# Mutating a nanobody against a bacterial cysteine hydrolase

The target was a bacterial cysteine hydrolase, possibly just one domain of the full protein. The binding site lay along its N-terminal strands and neighbouring loops, and the binder was a 124-residue nanobody. Every binding verdict here rests on computed assessments of predicted structures, not on measurements.

Target sequence: MEIEKNSALLVIDIQQEDFLLKGLKVDTLYLIGGLTDVCIHYTAVDAHQHDYHLRVVTDAVAGSSEEAHRYALKAIQYLQRDALITVKDVEDE

Starting nanobody: QVQLQESGGGLVQAGGSLRLSCAASGRTSSIKVMGWFRQAPGKEREFVATVVLSFGLEVYADFVKGRFTLSRDNAKNMVYLQMNSLKPEDTAVYYCGANGRYIVTTPYENWDYWGQGTQVTVSS

Here is the predicted structure of the unmutated complex.
Amino acid sequence: MEIEKNSALLVIDIQQEDFLLKGLKVDTLYLIGGLTDVCIHYTAVDAHQHDYHLRVVTDAVAGSSEEAHRYALKAIQYLQRDALITVKDVEDE
Amino acid sequence: QVQLQESGGGLVQAGGSLRLSCAASGRTSSIKVMGWFRQAPGKEREFVATVVLSFGLEVYADFVKGRFTLSRDNAKNMVYLQMNSLKPEDTAVYYCGANGRYIVTTPYENWDYWGQGTQVTVSS
Repeated sequence: MEIEKNSALLVIDIQQEDFLLKGLKVDTLYLIGGLTDVCIHYTAVDAHQHDYHLRVVTDAVAGSSEEAHRYALKAIQYLQRDALITVKDVEDE
Repeated sequence: QVQLQESGGGLVQAGGSLRLSCAASGRTSSIKVMGWFRQAPGKEREFVATVVLSFGLEVYADFVKGRFTLSRDNAKNMVYLQMNSLKPEDTAVYYCGANGRYIVTTPYENWDYWGQGTQVTVSS
């Protein structure tokens, strides 16, 4: 997958604590890992409140269930319209 | 302690290809991401491509546009960069970089380990 300049890609583990977002010196965060409806969603909300551009890689995140996964992605999209991407979306530019 | 050693740089004509290699040694089990930056004269070191080792996820800068391809050999702690359709603008010292955390950043300052670099020169 391709990423933009001034970006960080974070691999989220369900057992990890939050990253310190302000120290990254980037404006865009790509999120992968899991769980979509737990750590991904929490991190996305926190990043949005700190004015980061979100990029949730929907084919590289996993939720606790299909329904919980889809609901969390929809909630993230309401925060930022352009937040949801796939690995392929950046390759086709 | 992690040591990174690049190889495979050289002189090539525009449109040509090179394959860079990076060997990791030392506490290699602590490495989570590994990849490549480059630095042209008078410019800052810029992100080129990395792989998230446990997942095999390849992450590229947008300027690569399919011209460069990562591959890896986890048993040997090796990462490769196949560079095709080379342009004079690709002339730079290419650095292997690694992180002990699951984070890929385009700013080079957040990376834990670096190799010494290998020169790539693309003539017109």

Numbering runs sequentially along each chain, without an antibody scheme. At the start, the binder's CDR3 paired backbone to backbone with target Ser7, Leu9 and Val11. Its CDR2 and adjoining framework paired with target Met1 and Ile3.

## Round 1: p.Tyr102Val, p.Thr106Asn and p.Pro107Leu

With these CDR3 mutations, the predicted complex seemed far more loosely bound than the starting one. Binder Tyr102 had lain against target Val11, Thr106 against Ile3 and Ser7, and Pro107 against Val26. The variant had no reliable pose, and the loss could not be assigned to any one mutation.

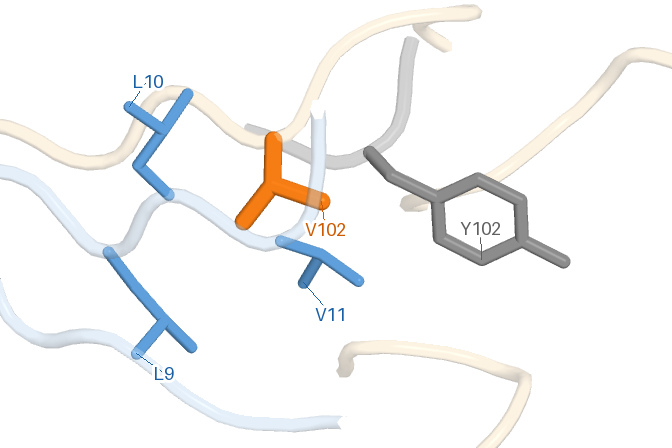
The p.Tyr102Val site near target Leu9, Leu10 and Val11, with the old side chain gray, the new one orange and target residues blue. In every panel, a dashed line is a polar contact in that particular model; a bond that most other predictions lack is treated as absent in the text.

## Round 2: p.Thr106Ala

The predicted interaction between the target and the p.Thr106Ala variant suffered badly, and no dependable pose emerged. Besides its packing and strand pairing, binder Thr106 had hydrogen-bonded to the backbone of target Asn6 and Ser7. Alanine lacks threonine's hydroxyl and branch, which probably anchored this end of CDR3.

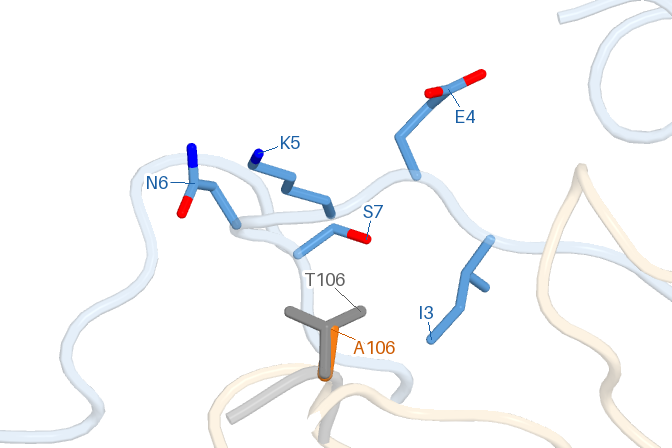
The p.Thr106Ala site beside target residues Ile3 through Ser7.

## Round 3: p.Tyr102Gln

All told, the p.Tyr102Gln variant was predicted to bind more strongly, and it became the best design so far. Binder Gln102 kept tyrosine's backbone hydrogen bond and packing with target Val11. A flexible amide may have suited this spot better than a ring, but the unchanged contacts did not explain the gain.

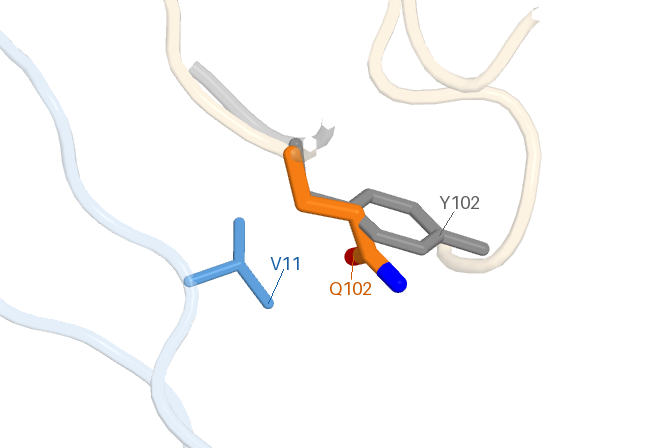
The p.Tyr102Gln site with target Val11.

## Round 4: p.Ile103Met

With p.Ile103Met in CDR3, the binder likely ranked alongside the best design so far, and the mutation was not kept. Binder Ile103 had touched target Leu10, while the longer methionine also reached Leu24. Either hydrophobic side chain appeared acceptable in this background.

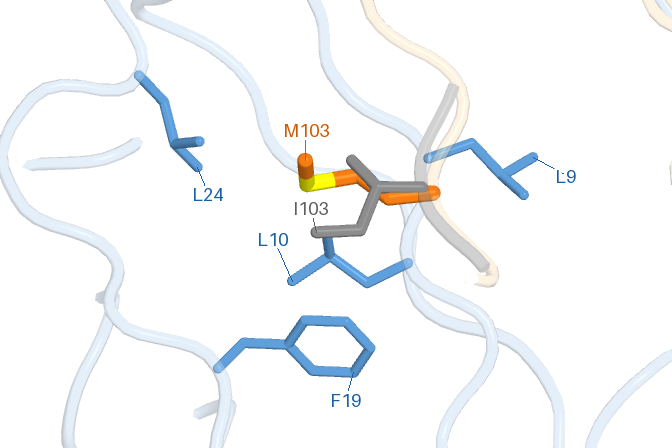
The p.Ile103Met site among target Leu9, Leu10, Phe19 and Leu24.

## Round 5: p.Phe55Tyr

The CDR2 mutation p.Phe55Tyr left the complex's predicted stability about unchanged and was set aside. Both rings rested on target Val11, and the added hydroxyl found no steady partner.

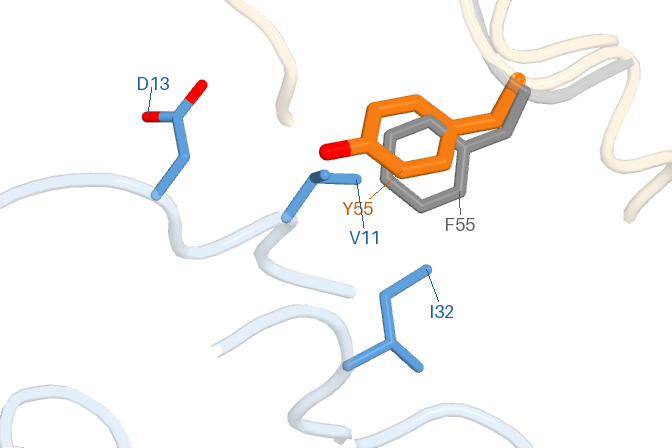
The p.Phe55Tyr site near target Val11, Asp13 and Ile32.

## Round 6: p.Phe55Tyr, p.Arg101Val, p.Ile103Met and p.Thr105Ser

Relative to the best design so far, these mutations greatly strengthened the predicted association, and all four were carried forward.

Binder Tyr55 now hydrogen-bonded to target Asp13. In CDR3, Val101 packed against target Gln16, where arginine had made no lasting contact. Met103 extended the packing from target Leu10 to Ala8 and Leu24, and Ser105 stayed against Ala8 as threonine had. The unmutated binder Gln102 gained hydrogen bonds with target Asp13, Gln16 and the Val11 backbone. Meanwhile, binder Phe47 lost its packing on target Ile3, as did Thr106 on Ser7.

Because p.Phe55Tyr and p.Ile103Met had each been neutral alone, the gain presumably needed the other mutations or the combination.

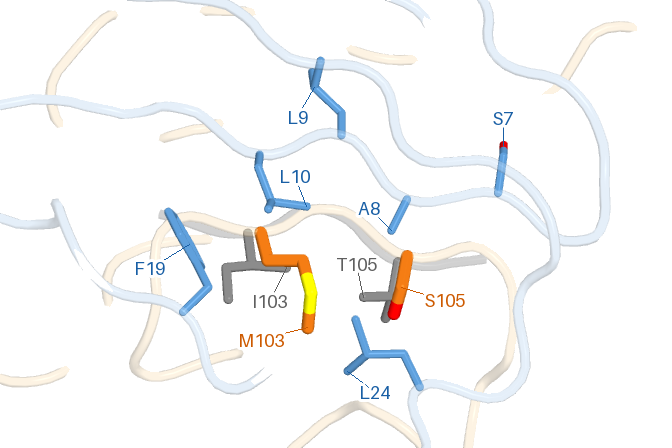
The p.Ile103Met and p.Thr105Ser sites near target Ser7 through Leu10, Phe19 and Leu24.

## Round 7: p.Leu57Tyr, p.Gly100Pro and p.Ser105Asn

With these mutations, the modelled complex seemed much looser and had no trustworthy pose. Binder Leu57 in CDR2 had contacted target Met1, while in CDR3 Gly100 had grazed Gln16 and Ser105 had met Ala8. Added bulk or proline's restricted backbone could have disturbed the fit, but their effects were not separated.

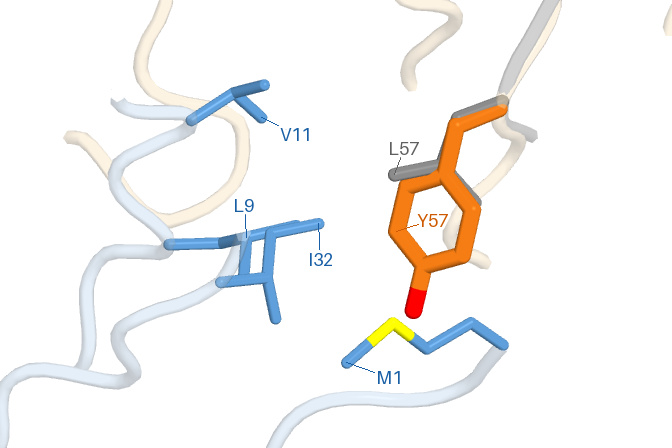
The p.Leu57Tyr variant laid onto the earlier design's pose, near target Met1, Leu9, Val11 and Ile32.

## Round 8: p.Val59Ile, p.Gln102Leu, p.Thr106Gly and p.Pro107Val

The predicted interaction between the target and this variant suffered severely. Binder residue 59 in CDR2 shifted from target Ile3 to Leu9. Leu102 kept the backbone pairing and packing with target Val11 but lost glutamine's other contacts, including those to Asp13 and Gln16. Gly106 retained only its backbone bond to target Ser7, while Val107 touched Lys25 as well as Val26. Losing the polar side chains at 102 and 106 plausibly outweighed the new contacts, though neither change was isolated.

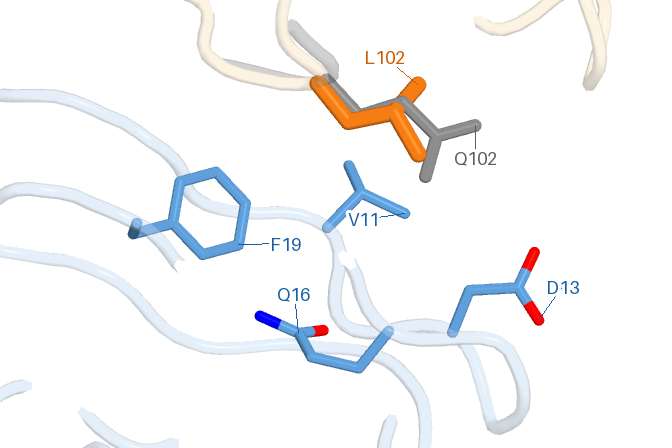
The p.Gln102Leu site with target Val11, Asp13, Gln16 and Phe19.

## Round 9: p.Leu57Ile, p.Val104Trp and p.Ser105Arg

All told, this variant was expected to bind far more weakly, and it found no convincing pose. Binder Leu57 had met target Met1, while Val104 in CDR3 had paired with the Leu9 backbone and Ser105 had touched Ala8. Tryptophan and arginine may have crowded the paired strands, although the change at 57 could also have contributed.

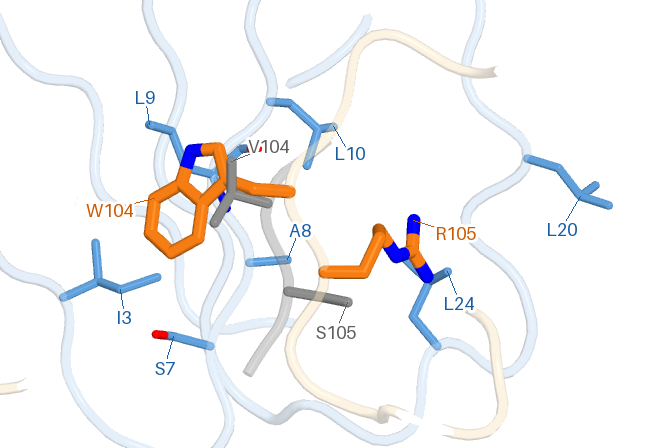
The p.Val104Trp and p.Ser105Arg sites laid onto the earlier design's pose, near target Ile3, Ser7 through Leu10, Leu20 and Leu24.

## Round 10: p.Met103Ile

With the reversion p.Met103Ile, the binder likely ranked far below the best design so far. Isoleucine kept target Leu10 and Leu24 but exchanged Ala8 for Phe19, and binder Val101 and Gln102 lost their contacts with target Gln16. This swap had been neutral in the opposite direction in round 4. Methionine's unbranched chain therefore seemed to matter only once the neighbouring residues were engaged with Gln16.

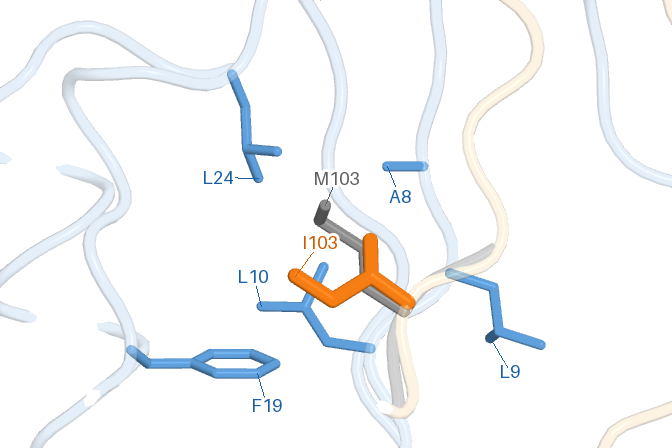
The p.Met103Ile site among target Ala8, Leu9, Leu10, Phe19 and Leu24.

## Round 11: p.Gly100Arg

In the prediction, p.Gly100Arg left the complex about as stable as before, and glycine was retained. Both residues only brushed target Gln16, suggesting that this CDR3 position lay at the margin of the interface.

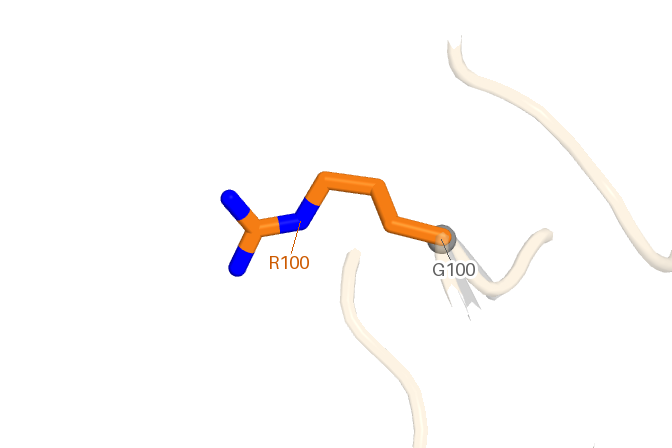
The p.Gly100Arg site, with no target residue close enough to be drawn.

## Round 12: p.Gln102Tyr

Relative to the best design so far, p.Gln102Tyr weakened the predicted association. Tyrosine still paired with target Val11 and packed against Val11 and Gln16, but glutamine's other hydrogen bonds, to Asp13, Gln16 and the Val11 backbone, disappeared. Packing of binder Val101 on target Gln16 and of Glu109 on Lys25 also went. In agreement with round 3, the amide appeared to suit this polar corner better than the ring.

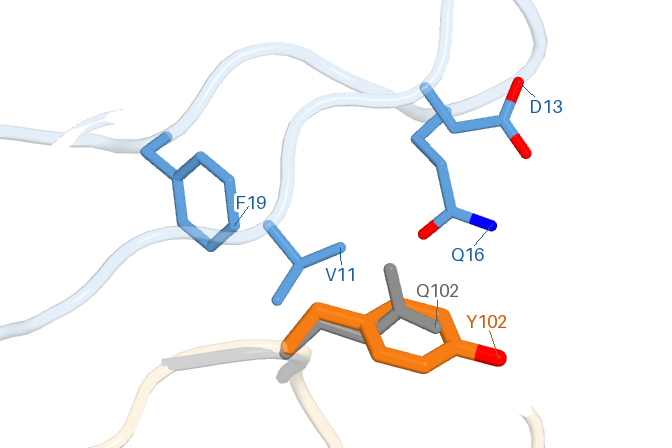
The p.Gln102Tyr site with target Val11, Asp13, Gln16 and Phe19.

## Round 13: p.Tyr55Ile, p.Met103Trp, p.Thr106His and p.Pro107Met

With these mutations, the predicted complex seemed far less tightly bound, and its pose was unreliable. They replaced the binder's partners for target Asp13 (Tyr55), Leu10 and Leu24 (Met103), the Asn6 and Ser7 backbone (Thr106), and Val26 (Pro107). Lost hydroxyls and bulky new rings were both plausible causes.

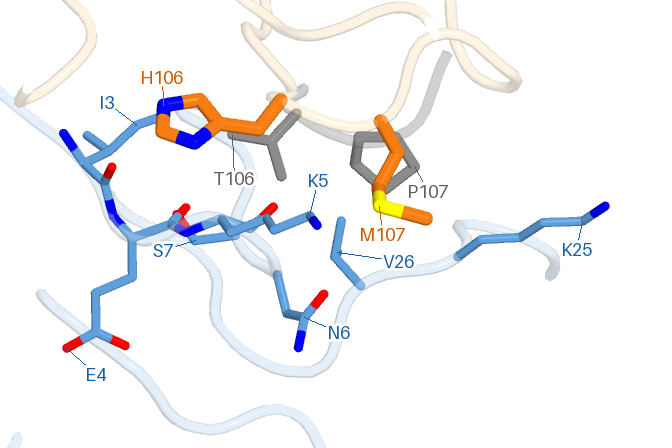
The p.Thr106His and p.Pro107Met sites near target Ile3 through Ser7, Lys25 and Val26.

## Round 14: p.Glu58Met, p.Pro107Phe and p.Trp111Tyr

The predicted interaction between the target and this variant benefited, making it the best design so far. Binder Met58 in CDR2 preserved glutamate's backbone bond to target Met1. Phe107 lay against target Lys25, whose long aliphatic stem can support a ring, whereas proline had touched Val26. Residue 111 in CDR3 made no steady contact before or after.

Elsewhere, binder Phe47 regained target Ile3 and Tyr60 reached Asp92, while Ser105 lost its packing on Ala8 and Glu109 its packing on Lys25. No single mutation could be credited.

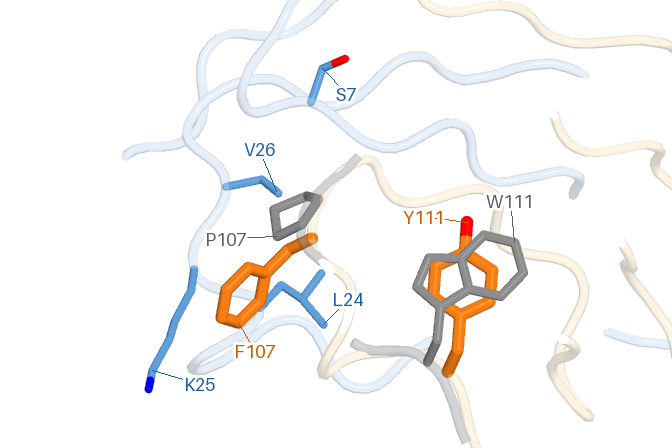
The p.Pro107Phe and p.Trp111Tyr sites near target Ser7, Leu24, Lys25 and Val26.

## Round 15: p.Met103Pro

All told, the p.Met103Pro variant was computed to bind much more weakly. Proline retained methionine's packing partners and added target Phe19, and binder Asp62 gained a backbone bond to target Ile3. However, binder Gln102 lost its backbone pairing with target Val11, Leu57 left Met1, and Tyr60 left Asp92. Proline's constrained backbone probably distorted the CDR3 strand.

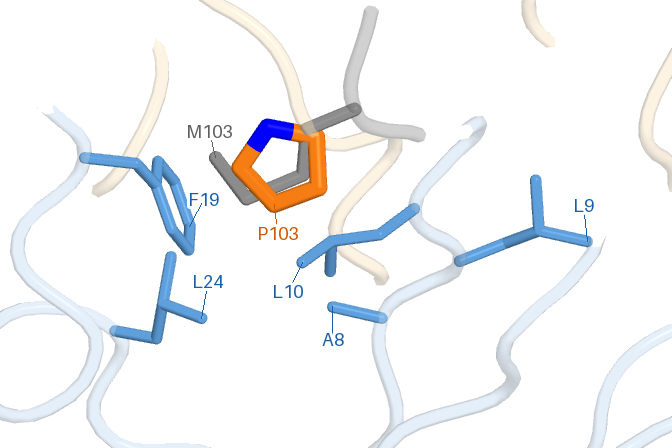
The p.Met103Pro site among target Ala8, Leu9, Leu10, Phe19 and Leu24.

## Round 16: p.Leu57Gln

With p.Leu57Gln, the binder likely ranked far below the best design so far. Glutamine contacted target Ile32 in place of Met1. Binder Tyr60 lost target Asp92, and Gln102 lost its side-chain bond to the Val11 backbone and its packing on Gln16. Leucine's nonpolar fit against Met1 may thus have helped position the wider interface.

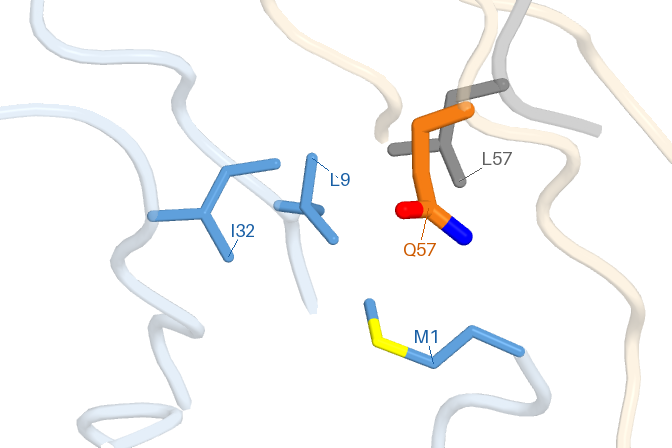
The p.Leu57Gln site with target Met1, Leu9 and Ile32.

## Round 17: p.Tyr55Lys, p.Leu57Asn, p.Val104Thr and p.Phe107Tyr

These mutations greatly destabilized the modelled complex, leaving no credible pose. The replaced binder residues had engaged target Val11 and Asp13 (Tyr55), Met1 (Leu57), Leu9 (Val104) and Lys25 (Phe107). Each substitution added polarity, which may have undermined the hydrophobic packing. The change at 57 echoed round 16 but was not isolated.

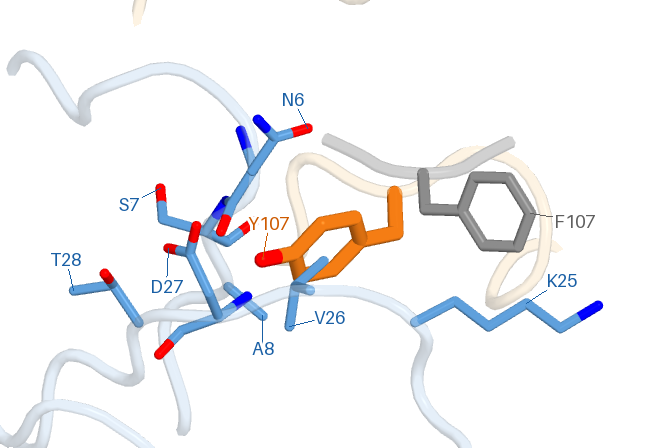
The p.Phe107Tyr variant laid onto the earlier design's pose, near target Asn6 through Ala8 and Lys25 through Thr28.

## The best design overall

The round 14 design ranked highest, with a confidently modelled interface and far stronger predicted binding than the start. It carried p.Phe55Tyr, p.Glu58Met, p.Arg101Val, p.Tyr102Gln, p.Ile103Met, p.Thr105Ser, p.Pro107Phe and p.Trp111Tyr.

Final nanobody: QVQLQESGGGLVQAGGSLRLSCAASGRTSSIKVMGWFRQAPGKEREFVATVVLSYGLMVYADFVKGRFTLSRDNAKNMVYLQMNSLKPEDTAVYYCGANGVQMVSTFYENYDYWGQGTQVTVSS

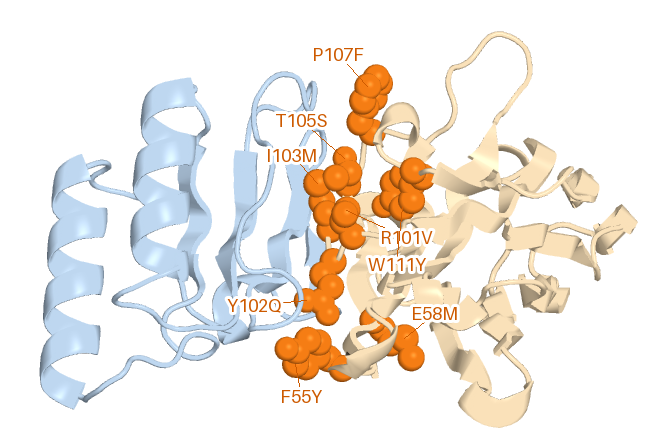
The whole final complex, with the target pale blue, the binder pale orange and side chains that differ from the start as orange spheres.

## What this target wants from a binder

The predictions favored intact backbone pairing, with binder residues 102, 104 and 106 along target Val11, Leu9 and Ser7, and residues 58 and 60 along Met1 and Ile3.

Single mutations gave the clearest side-chain preferences. The models favored leucine at binder 57 against target Met1, glutamine at 102 among Val11, Asp13 and Gln16, and threonine at 106 for the Asn6 and Ser7 backbone. Once Gln16 was engaged, they also favored flexible, hydrophobic methionine at 103 against Ala8, Leu10 and Leu24. Tyr55 by target Asp13, Val101 by Gln16 and Phe107 by Lys25 brought predicted gains only as parts of combinations, while position 100 tolerated arginine.

The predictions argued against proline at 103, polar glutamine at 57 and loss of the threonine at 106. More tentatively, they disfavored bulky side chains at positions 103 through 106, where the paired strands seemed to need a close fit.